Client: How does a small binder grip a surface that mixes oily side chains with charges and exposed loop backbone? The target is the medium/long-chain acyl-CoA thioesterase YigI from Minwuia.

Target sequence: MSETEATTIPEGFKPFGVRDGLFGLVGPIYGRVVDGQASLGFRVERKHLNPVGTCHGGMLATLVDVQIGFGAAVANGQRRFYPTVNLTCDFVAPAKLGQWVQGRTELVRATPRMVFCNAWLEADGEIVLRANGIMKVPKDGDSRYSFIPGNEAG

Starting minibinder: DDMPEEMQELYDRWMNDGDEEALEELLELMQEYKKSASDDDFMIFFYYLGLRLRRKFAEFLKR

Structure prediction before any mutation:
């Protein structure tokens, strides 16, 4: 049975987190990890549009911010939240109503304290945003950033 | 698999209605999901959930 275009999510994507806070308002957001490559995505809906009728740049920035943090954690094999220190975005083309936007992250360099990453968002396969970021790697044992307390890698 | 959807419903009951039984059920499901889920699926679902529940989860593990 085929689904409507609005319900078609690319293979392997599953709901990302719980719908609460910001993601409860702008979601649903989906996530996928294949061969160590983390990707977040969403379908552009009317609630995401700016007054000109394209996806709001702030929504794209929101997605890529989490894309970089999640991608960095996956690339480093850690179940920890990496806070953003710097995020620079170039909005190179519009994303449009009904398009599927998804991201990818490239690890440039990791040090014990920082991760330098590039990221991109594509709307139906066309690049709409490129970004770079600096993520903080929290010190070992700083439980504020662990996904599950008491189950950290020791 | 509908495990994340069930967890979302329990989370909403706790957050919106103060349903402490829903919180306890959610914490038990998180432990079972952690045991059975792949590392990738765990990271996708728990990226924000674990951070939001961290204090309660630590208290639950002590019991």
């Amino acid at each position: 049975m085929s689904e409507t275009e609005a319900t078609t999510i690319p293979e392997g994507f599953k709901p990302f987190g719980v719908r609460d806070g910001l993601f409860g308002l702008v979601g649903p957001i989906y996530g996928r990890v294949v061969d160590g490559q983390a990707s977040l995505g969403f379908r552009v809906e009317r609630k995401h549009l700016n007054p000109v009728g394209t996806c709001h740049g702030g929504m794209l920035a929101t997605l890529v911010d989490v894309q970089i943090g999640f991608g960095a954690a996956v690339a480093n094999g850690q179940r920890r939240f990496y806070p953003t220190v710097n995020l620079t975005c170039d909005f190179v083309a519009p994303a449009k109503l009904g398009q599927w936007v998804q991201g990818r992250t490239e690890l440039v360099r990791a040090t014990p304290r920082m991760v330098f990453c590039n990221a991109w968002l594509e709307a139906d396969g066309e690049i709409v945003l490129r970004a770079n970021g600096i993520m903080k790697v929290p010190k070992d044992g700083d439980s504020r950033y662990s996904f599950i307390p008491g189950n950290e890698a020791g | 698999d509908d495990m994340p959807e069930e967890m979302q419903e329990l989370y909403d009951r706790w957050m919106n209605d103060g349903d402490e039984e829903a919180l306890e059920e959610l914490l038990e499901l998180m432990q079972e999901y952690k045991k059975s889920a792949s590392d990738d699926d765990f990271m996708i679902f728990f990226y924000y959930l674990g951070l939001r529940l961290r204090r309660k989860f630590a208290e639950f593990l002590k019991r």

Consultant: It has to cover nonpolar surface while compensating any polar groups it pulls away from water. All structures and binding outcomes here are computational estimates, and none has been measured. Each design carries substitutions in the best binder so far, which we call the template.

Client: What does M15K do in the binder's first helix?

Consultant: The starting binder has no reliable placement on the target, so M15 has no contacts to describe. The substitution is computed to be strongly favorable and gives the new template. K15 forms a salt bridge with target D20, although the benefit may come more generally from replacing an oily side chain with a water-friendly one.

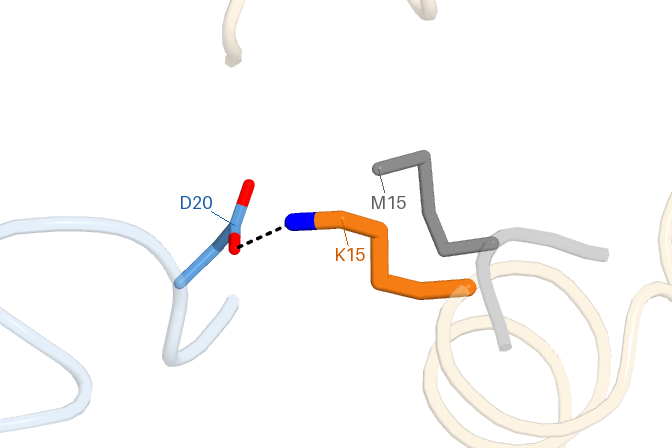
Binder M15K beside target D20, with the old side chain gray, the new one orange and target residues blue. Only one of the repeated predictions is pictured each time, with dashes for its possible hydrogen bonds; a bond that most other predictions lack is treated as absent in the text.

Client: And K34L, in the second helix?

Consultant: K34 rests against target I148. The calculation favors leucine, which is carried forward. L34 meets the same isoleucine, and binder R54 gains contact with target F147. A nonpolar neighbor plausibly suits leucine better than a charged lysine.

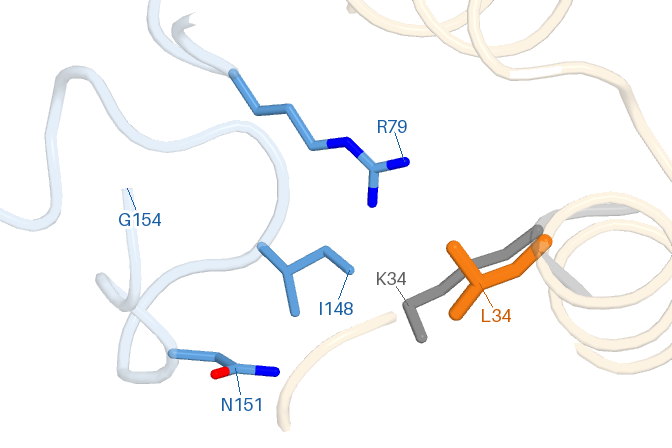
Binder K34L with target R79, I148, N151 and G154.

Client: Binder D12, in the first helix, only grazes target R19. What about D12E?

Consultant: It is computed to be unfavorable, so aspartate stays. The longer glutamate reaches R19 and forms a salt bridge, which leaves the setback unexplained by the contacts.

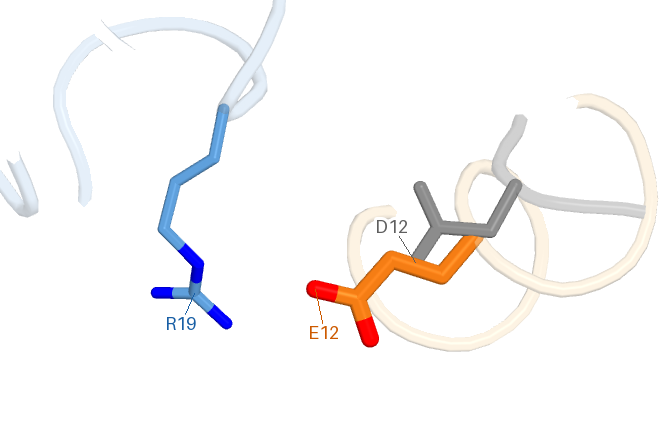
Binder D12E beside target R19.

Client: How does R54K fare in the fourth helix?

Consultant: R54 hydrogen-bonds to the backbone of target R144 and S146 and lies against F147 and P149. Lysine is disfavored by the calculation and is dropped. It keeps everything except the bond to R144. Arginine's broad guanidinium group can probably span backbone sites that a single amine cannot.

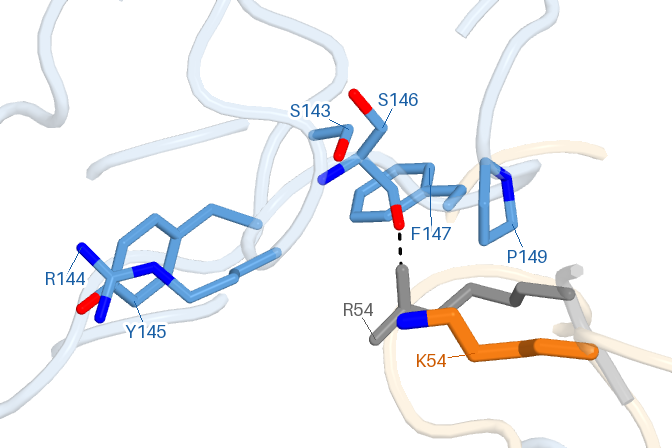
Binder R54K with target S143, R144, Y145, S146, F147 and P149.

Client: What happens with F45N, in the third helix?

Consultant: F45 covers target G17 and V18. The calculation strongly disfavors the substitution, and the template stands. Asparagine just brushes target P15 and G17. Binder M7 picks up target V18, but packing against target K14 and I148 thins. A large nonpolar face seems necessary on this loop.

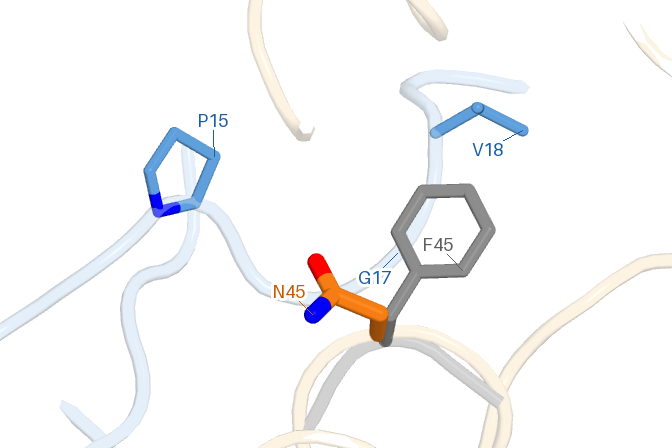
Binder F45N with target P15, G17 and V18.

Client: Suppose Q8N and G50P come together?

Consultant: Q8, in the first helix, touches target V18 and R19 and bonds to the R19 backbone. G50, in the binder loop before the fourth helix, has no consistent partner. The pair is computed to be favorable, and both join the template. N8 keeps those contacts and adds a bond to the target G17 backbone, P50 settles against target V18 and D20, and binder D12 gains a salt bridge with R19. The extra bond or a stiffer loop could help, but neither substitution can take sole credit.

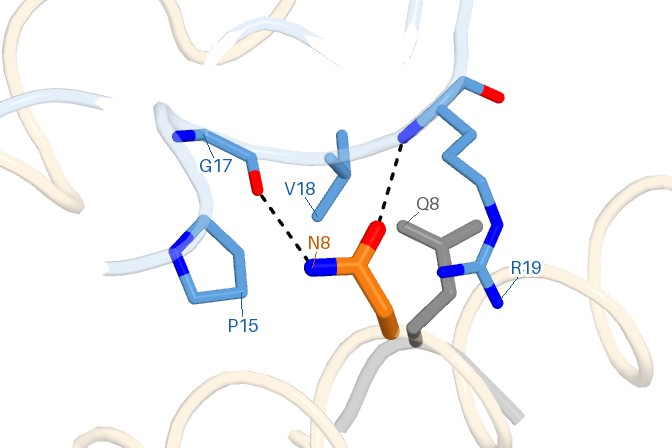
Binder Q8N with target P15, G17, V18 and R19.

Client: What about Y11E with K62L?

Consultant: Y11, in the first helix, lies on target V18 and D20 and hydrogen-bonds to D20. K62, near the binder's end, makes no lasting contact. This design is strongly disfavored by the calculation and is set aside. It no longer has a dependable placement. Trading a ring for a negative charge beside D20 is the likelier cause, though K62L cannot be excluded.

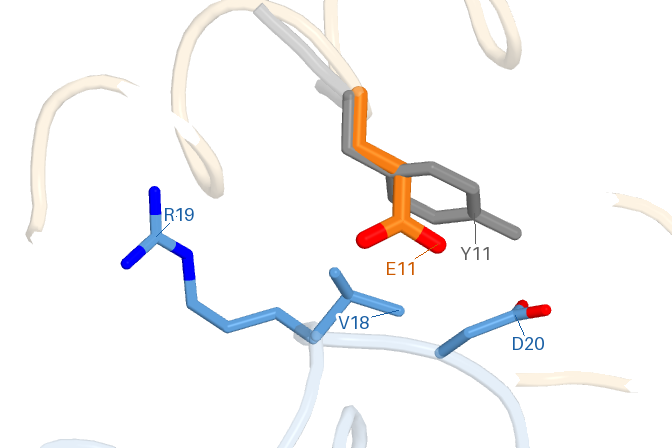
Binder Y11E, laid onto the earlier design's pose, with target V18, R19 and D20.

Client: Binder E5, early in the first helix, has a salt bridge with target R19. What does E5Q do?

Consultant: The calculation shows no real preference, so E5 remains. Glutamine only skims target P15 and R19. The bridge appears dispensable, perhaps because binder D12 also pairs with that arginine.

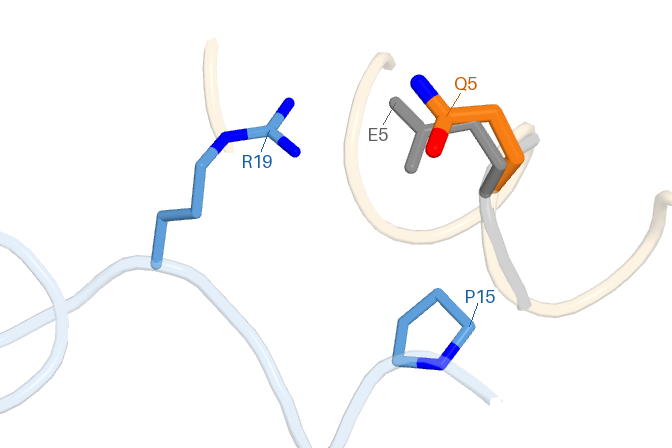
Binder E5Q with target P15 and R19.

Client: And reversing a charge with K15E?

Consultant: In the current template, K15 hydrogen-bonds to the backbone of target R19. The reversal is computed to be about neutral, and lysine is retained. E15 sits near the like charge of target D20 without evident cost. That suggests the earlier gain from M15K owes more to polarity, or to removing methionine, than to a particular salt bridge.

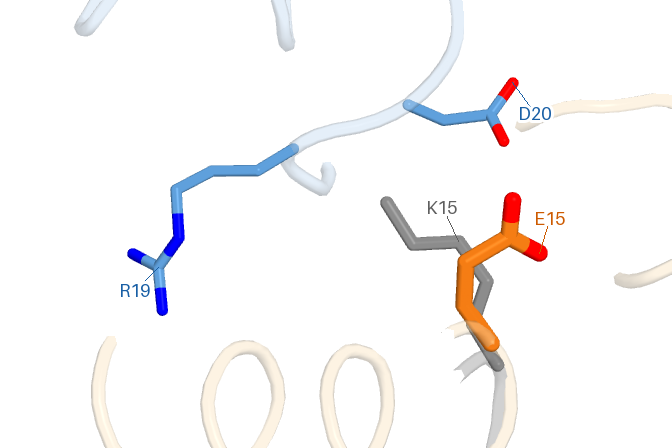
Binder K15E with target R19 and D20.

Client: What comes of Y47V, at the end of the third helix?

Consultant: Y47 nestles among target F16, G69, F70, A73, F81 and F147, with hydrogen bonds to the backbone of G69, F70 and Y82. Valine is computed to be unfavorable and is not kept. It reaches only F16, F70 and F147 and makes none of those bonds. It is probably too short for the pocket, and it has no hydroxyl for the polar lining.

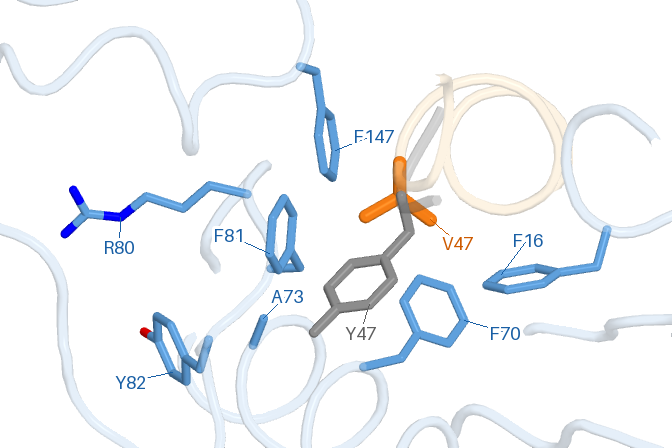
Binder Y47V with target F16, F70, A73, R80, F81, Y82 and F147.

Client: How about D12E on this template, together with R55K?

Consultant: D12 now pairs with target R19, while R55, in the fourth helix, hardly reaches target R144 and P149. The computed outcome is essentially unchanged, and neither is adopted. E12 preserves the bridge, K55 grazes P149, and binder L51 loses contact with R144. Why D12E costs something earlier but this pair does not is unclear, since both the template and position 55 differ.

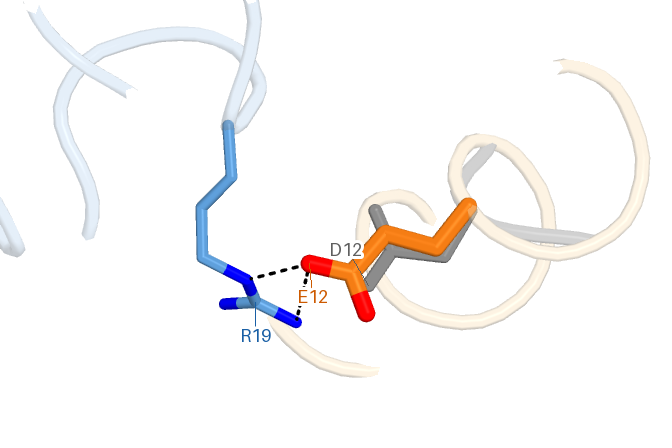
Binder D12E, from the design that also carries R55K, beside target R19.

Client: What if the pocket-filling tyrosine becomes a small polar residue, Y47N?

Consultant: That is computed to be strongly unfavorable, so tyrosine stays. The binder shifts, with N47 touching target F16 and F147 and bonding to the backbone of G17 and V18. Binder D40 gains a salt bridge with target R79, while the first helix's contacts rearrange. Polarity alone apparently cannot replace a ring that fills the pocket.

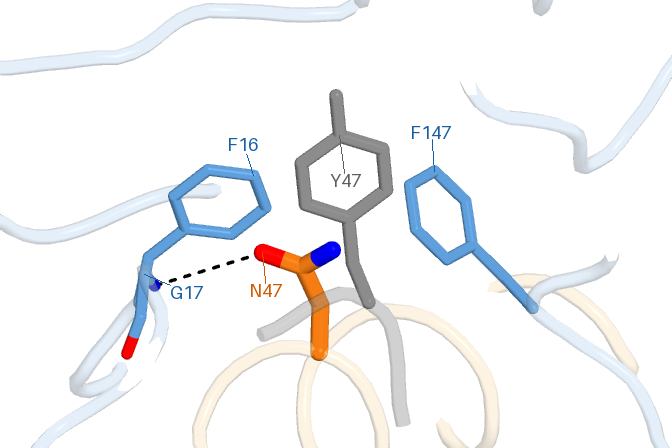
Binder Y47N, with the old binder laid onto the new pose, near target F16, G17 and F147.

Client: And R55L alone, where arginine sits at the fringe of target R144 and P149?

Consultant: It is neither favored nor disfavored by the calculation, and the template keeps R55. Leucine does rest on P149, but this peripheral position seems to contribute little either way.

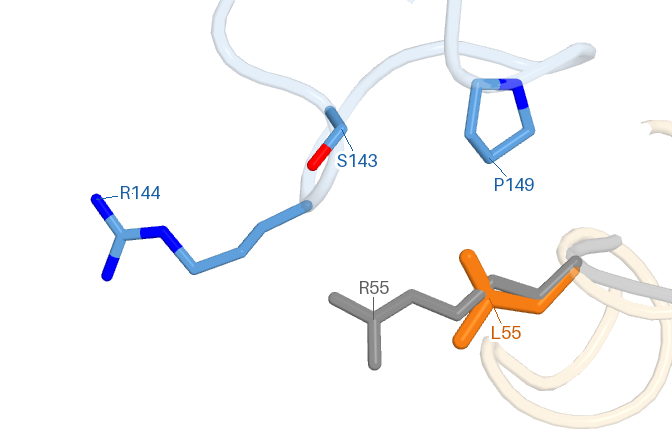
Binder R55L with target S143, R144 and P149.

Client: What does M43L do in the third helix?

Consultant: M43 fits against target A73, V74, R79 and F147. The calculation disfavors leucine, so methionine remains. L43 holds V74 and F147 and adds target F70, but gives up A73 and R79. Both residues are nonpolar, so methionine's flexible, unbranched shape probably makes the difference.

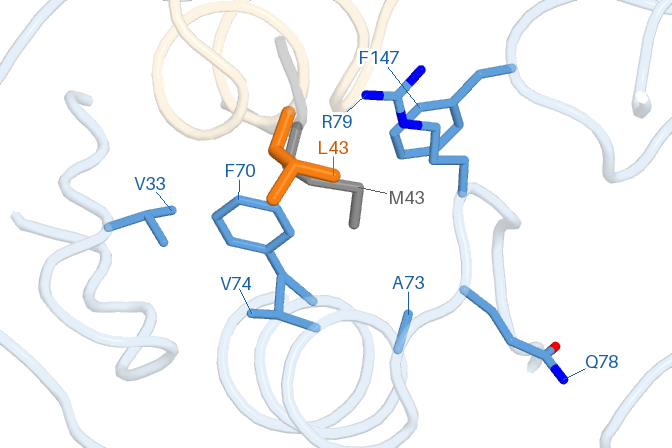
Binder M43L with target V33, F70, A73, V74, Q78, R79 and F147.

Client: L49, in the binder's loop, lies over target G17 and V18. What about L49E?

Consultant: Glutamate is computed to be highly unfavorable and is discarded. It scarcely meets V18, and contacts change further away, with binder L51, R54 and F57 losing their packing on target R144, F147 and I148, respectively. A carboxylate likely resists giving up water to cover a valine.

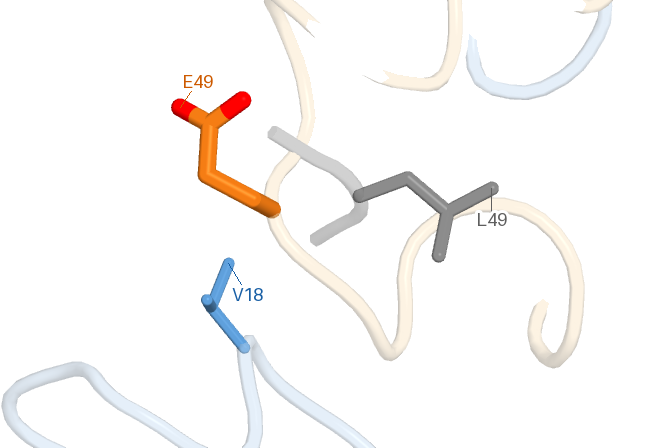
Binder L49E, with the old binder laid onto the new pose, beside target V18.

Client: How do P4G and M43Q fare together?

Consultant: P4, at the start of the first helix, touches target P15, and M43 occupies its patch around target A73 and V74. The design is disfavored by the calculation, leaving the template as it is. G4 makes only glancing contact, and Q43 retains just target V74 and F147. A looser helix or a polar amide on an oily patch could be responsible, but the two effects are not separated.

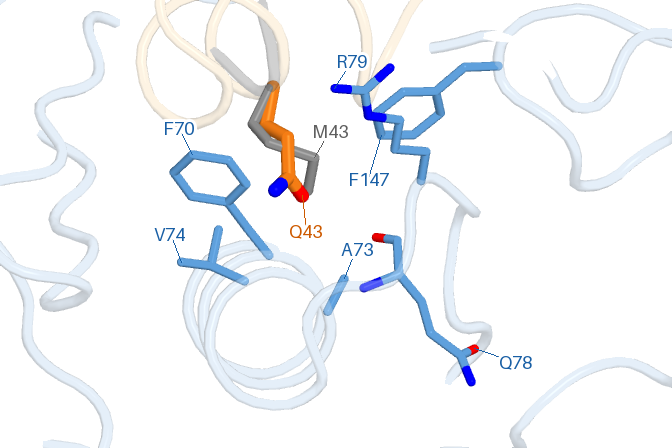
Binder M43Q with target F70, A73, V74, Q78, R79 and F147.

Client: And F45E, replacing the ring over target G17 and V18?

Consultant: The calculation disfavors it by a wide margin, and F45 stays. E45 makes a backbone-to-backbone hydrogen bond with G17 but loses the packing, and contacts elsewhere reshuffle. As with asparagine, the missing nonpolar cover is the probable problem.

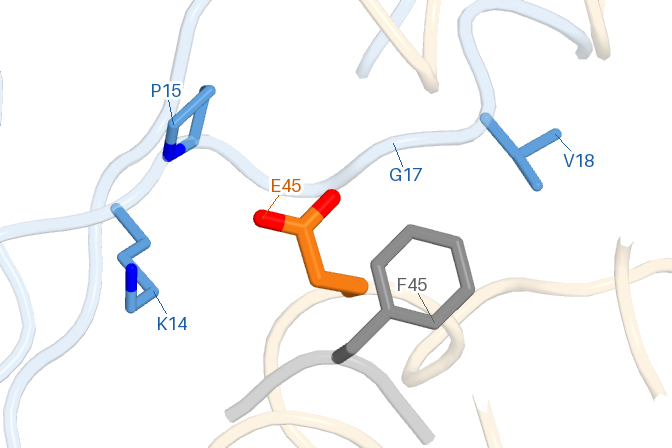
Binder F45E with target K14, P15, G17 and V18.

Client: What happens when Y47F and Y48F remove neighboring hydroxyls?

Consultant: Y47 bonds to target backbone inside its pocket, and Y48, in the binder's loop, contacts target F16, F23, V66 and F81. The pair is computed to be strongly unfavorable, so both tyrosines remain. Both rings still find nonpolar partners, but F47 lacks the bonds to target G69, F70 and Y82, and F48 trades target F81 for I29. The lost bonds are a plausible cause, though this design does not isolate either hydroxyl.

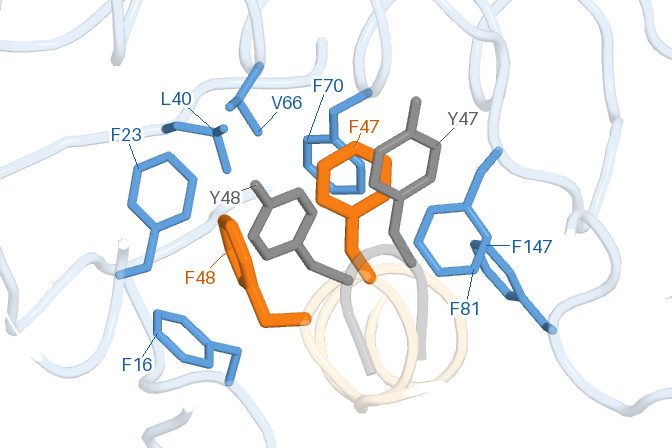
Binder Y47F and Y48F with target F16, F23, L40, V66, F70, F81 and F147.

Client: Binder P50 sits against target V18 and D20. What does P50S do?

Consultant: Serine is computed to be unfavorable, and proline is kept. S50 touches only D20, and although binder L53 picks up V18, binder L51 loses target R144. Proline probably supplies both nonpolar contact and a loop shape that positions the fourth helix.

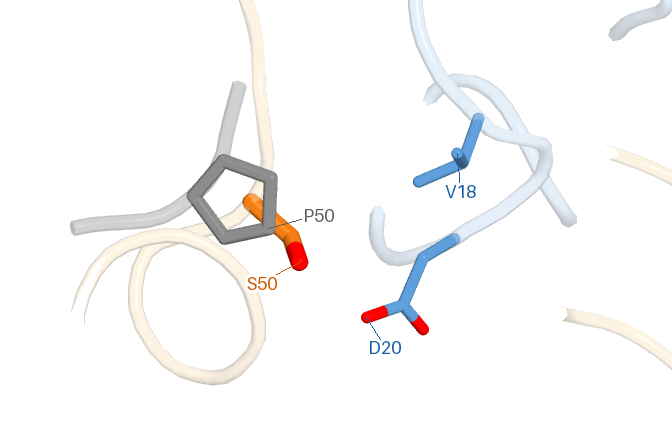
Binder P50S with target V18 and D20.

Client: Which design comes out best overall?

Consultant: The template carrying Q8N, M15K, K34L and G50P. The calculation strongly favors it over the start, and its interface is predicted with confidence.

Its sequence: DDMPEEMNELYDRWKNDGDEEALEELLELMQEYLKSASDDDFMIFFYYLPLRLRRKFAEFLKR

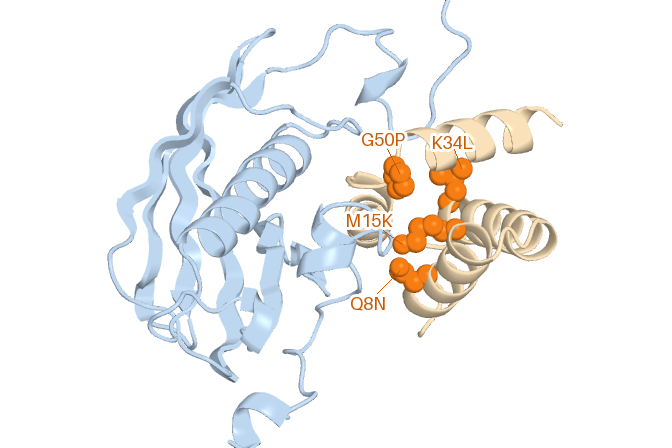
The whole final complex, with the target pale blue, the binder pale orange and the side chains that differ from the start as orange spheres.

Client: So what does this target want from a binder?

Consultant: The predictions favor a largely nonpolar core built from the binder's third helix and the following loop. Position 47 calls for tyrosine, whose ring fills an aromatic pocket and whose hydroxyl can reach target backbone. Keep Y48 beside it, though its separate role is unresolved. Flexible methionine suits position 43, while F45, L49 and P50 cover the target loop around V18.

On one flank, the predictions favor arginine at binder position 54 for bonding to backbone, and leucine at 34 against target I148. On the other, binder N8 and Y11 hydrogen-bond to the target stretch from G17 to D20, although each is varied only alongside another substitution. Binder position 15 accepts either charge, and positions 5 and 55 look tolerant.

Avoid shrinking Y47, removing both hydroxyls at 47 and 48, or putting polar or acidic side chains where the binder covers target V18. Treat conservative swaps such as R54K and M43L with caution, and do not count on an added salt bridge. Predicted binding here depends more on close nonpolar fit and hydrogen bonds to the target's backbone.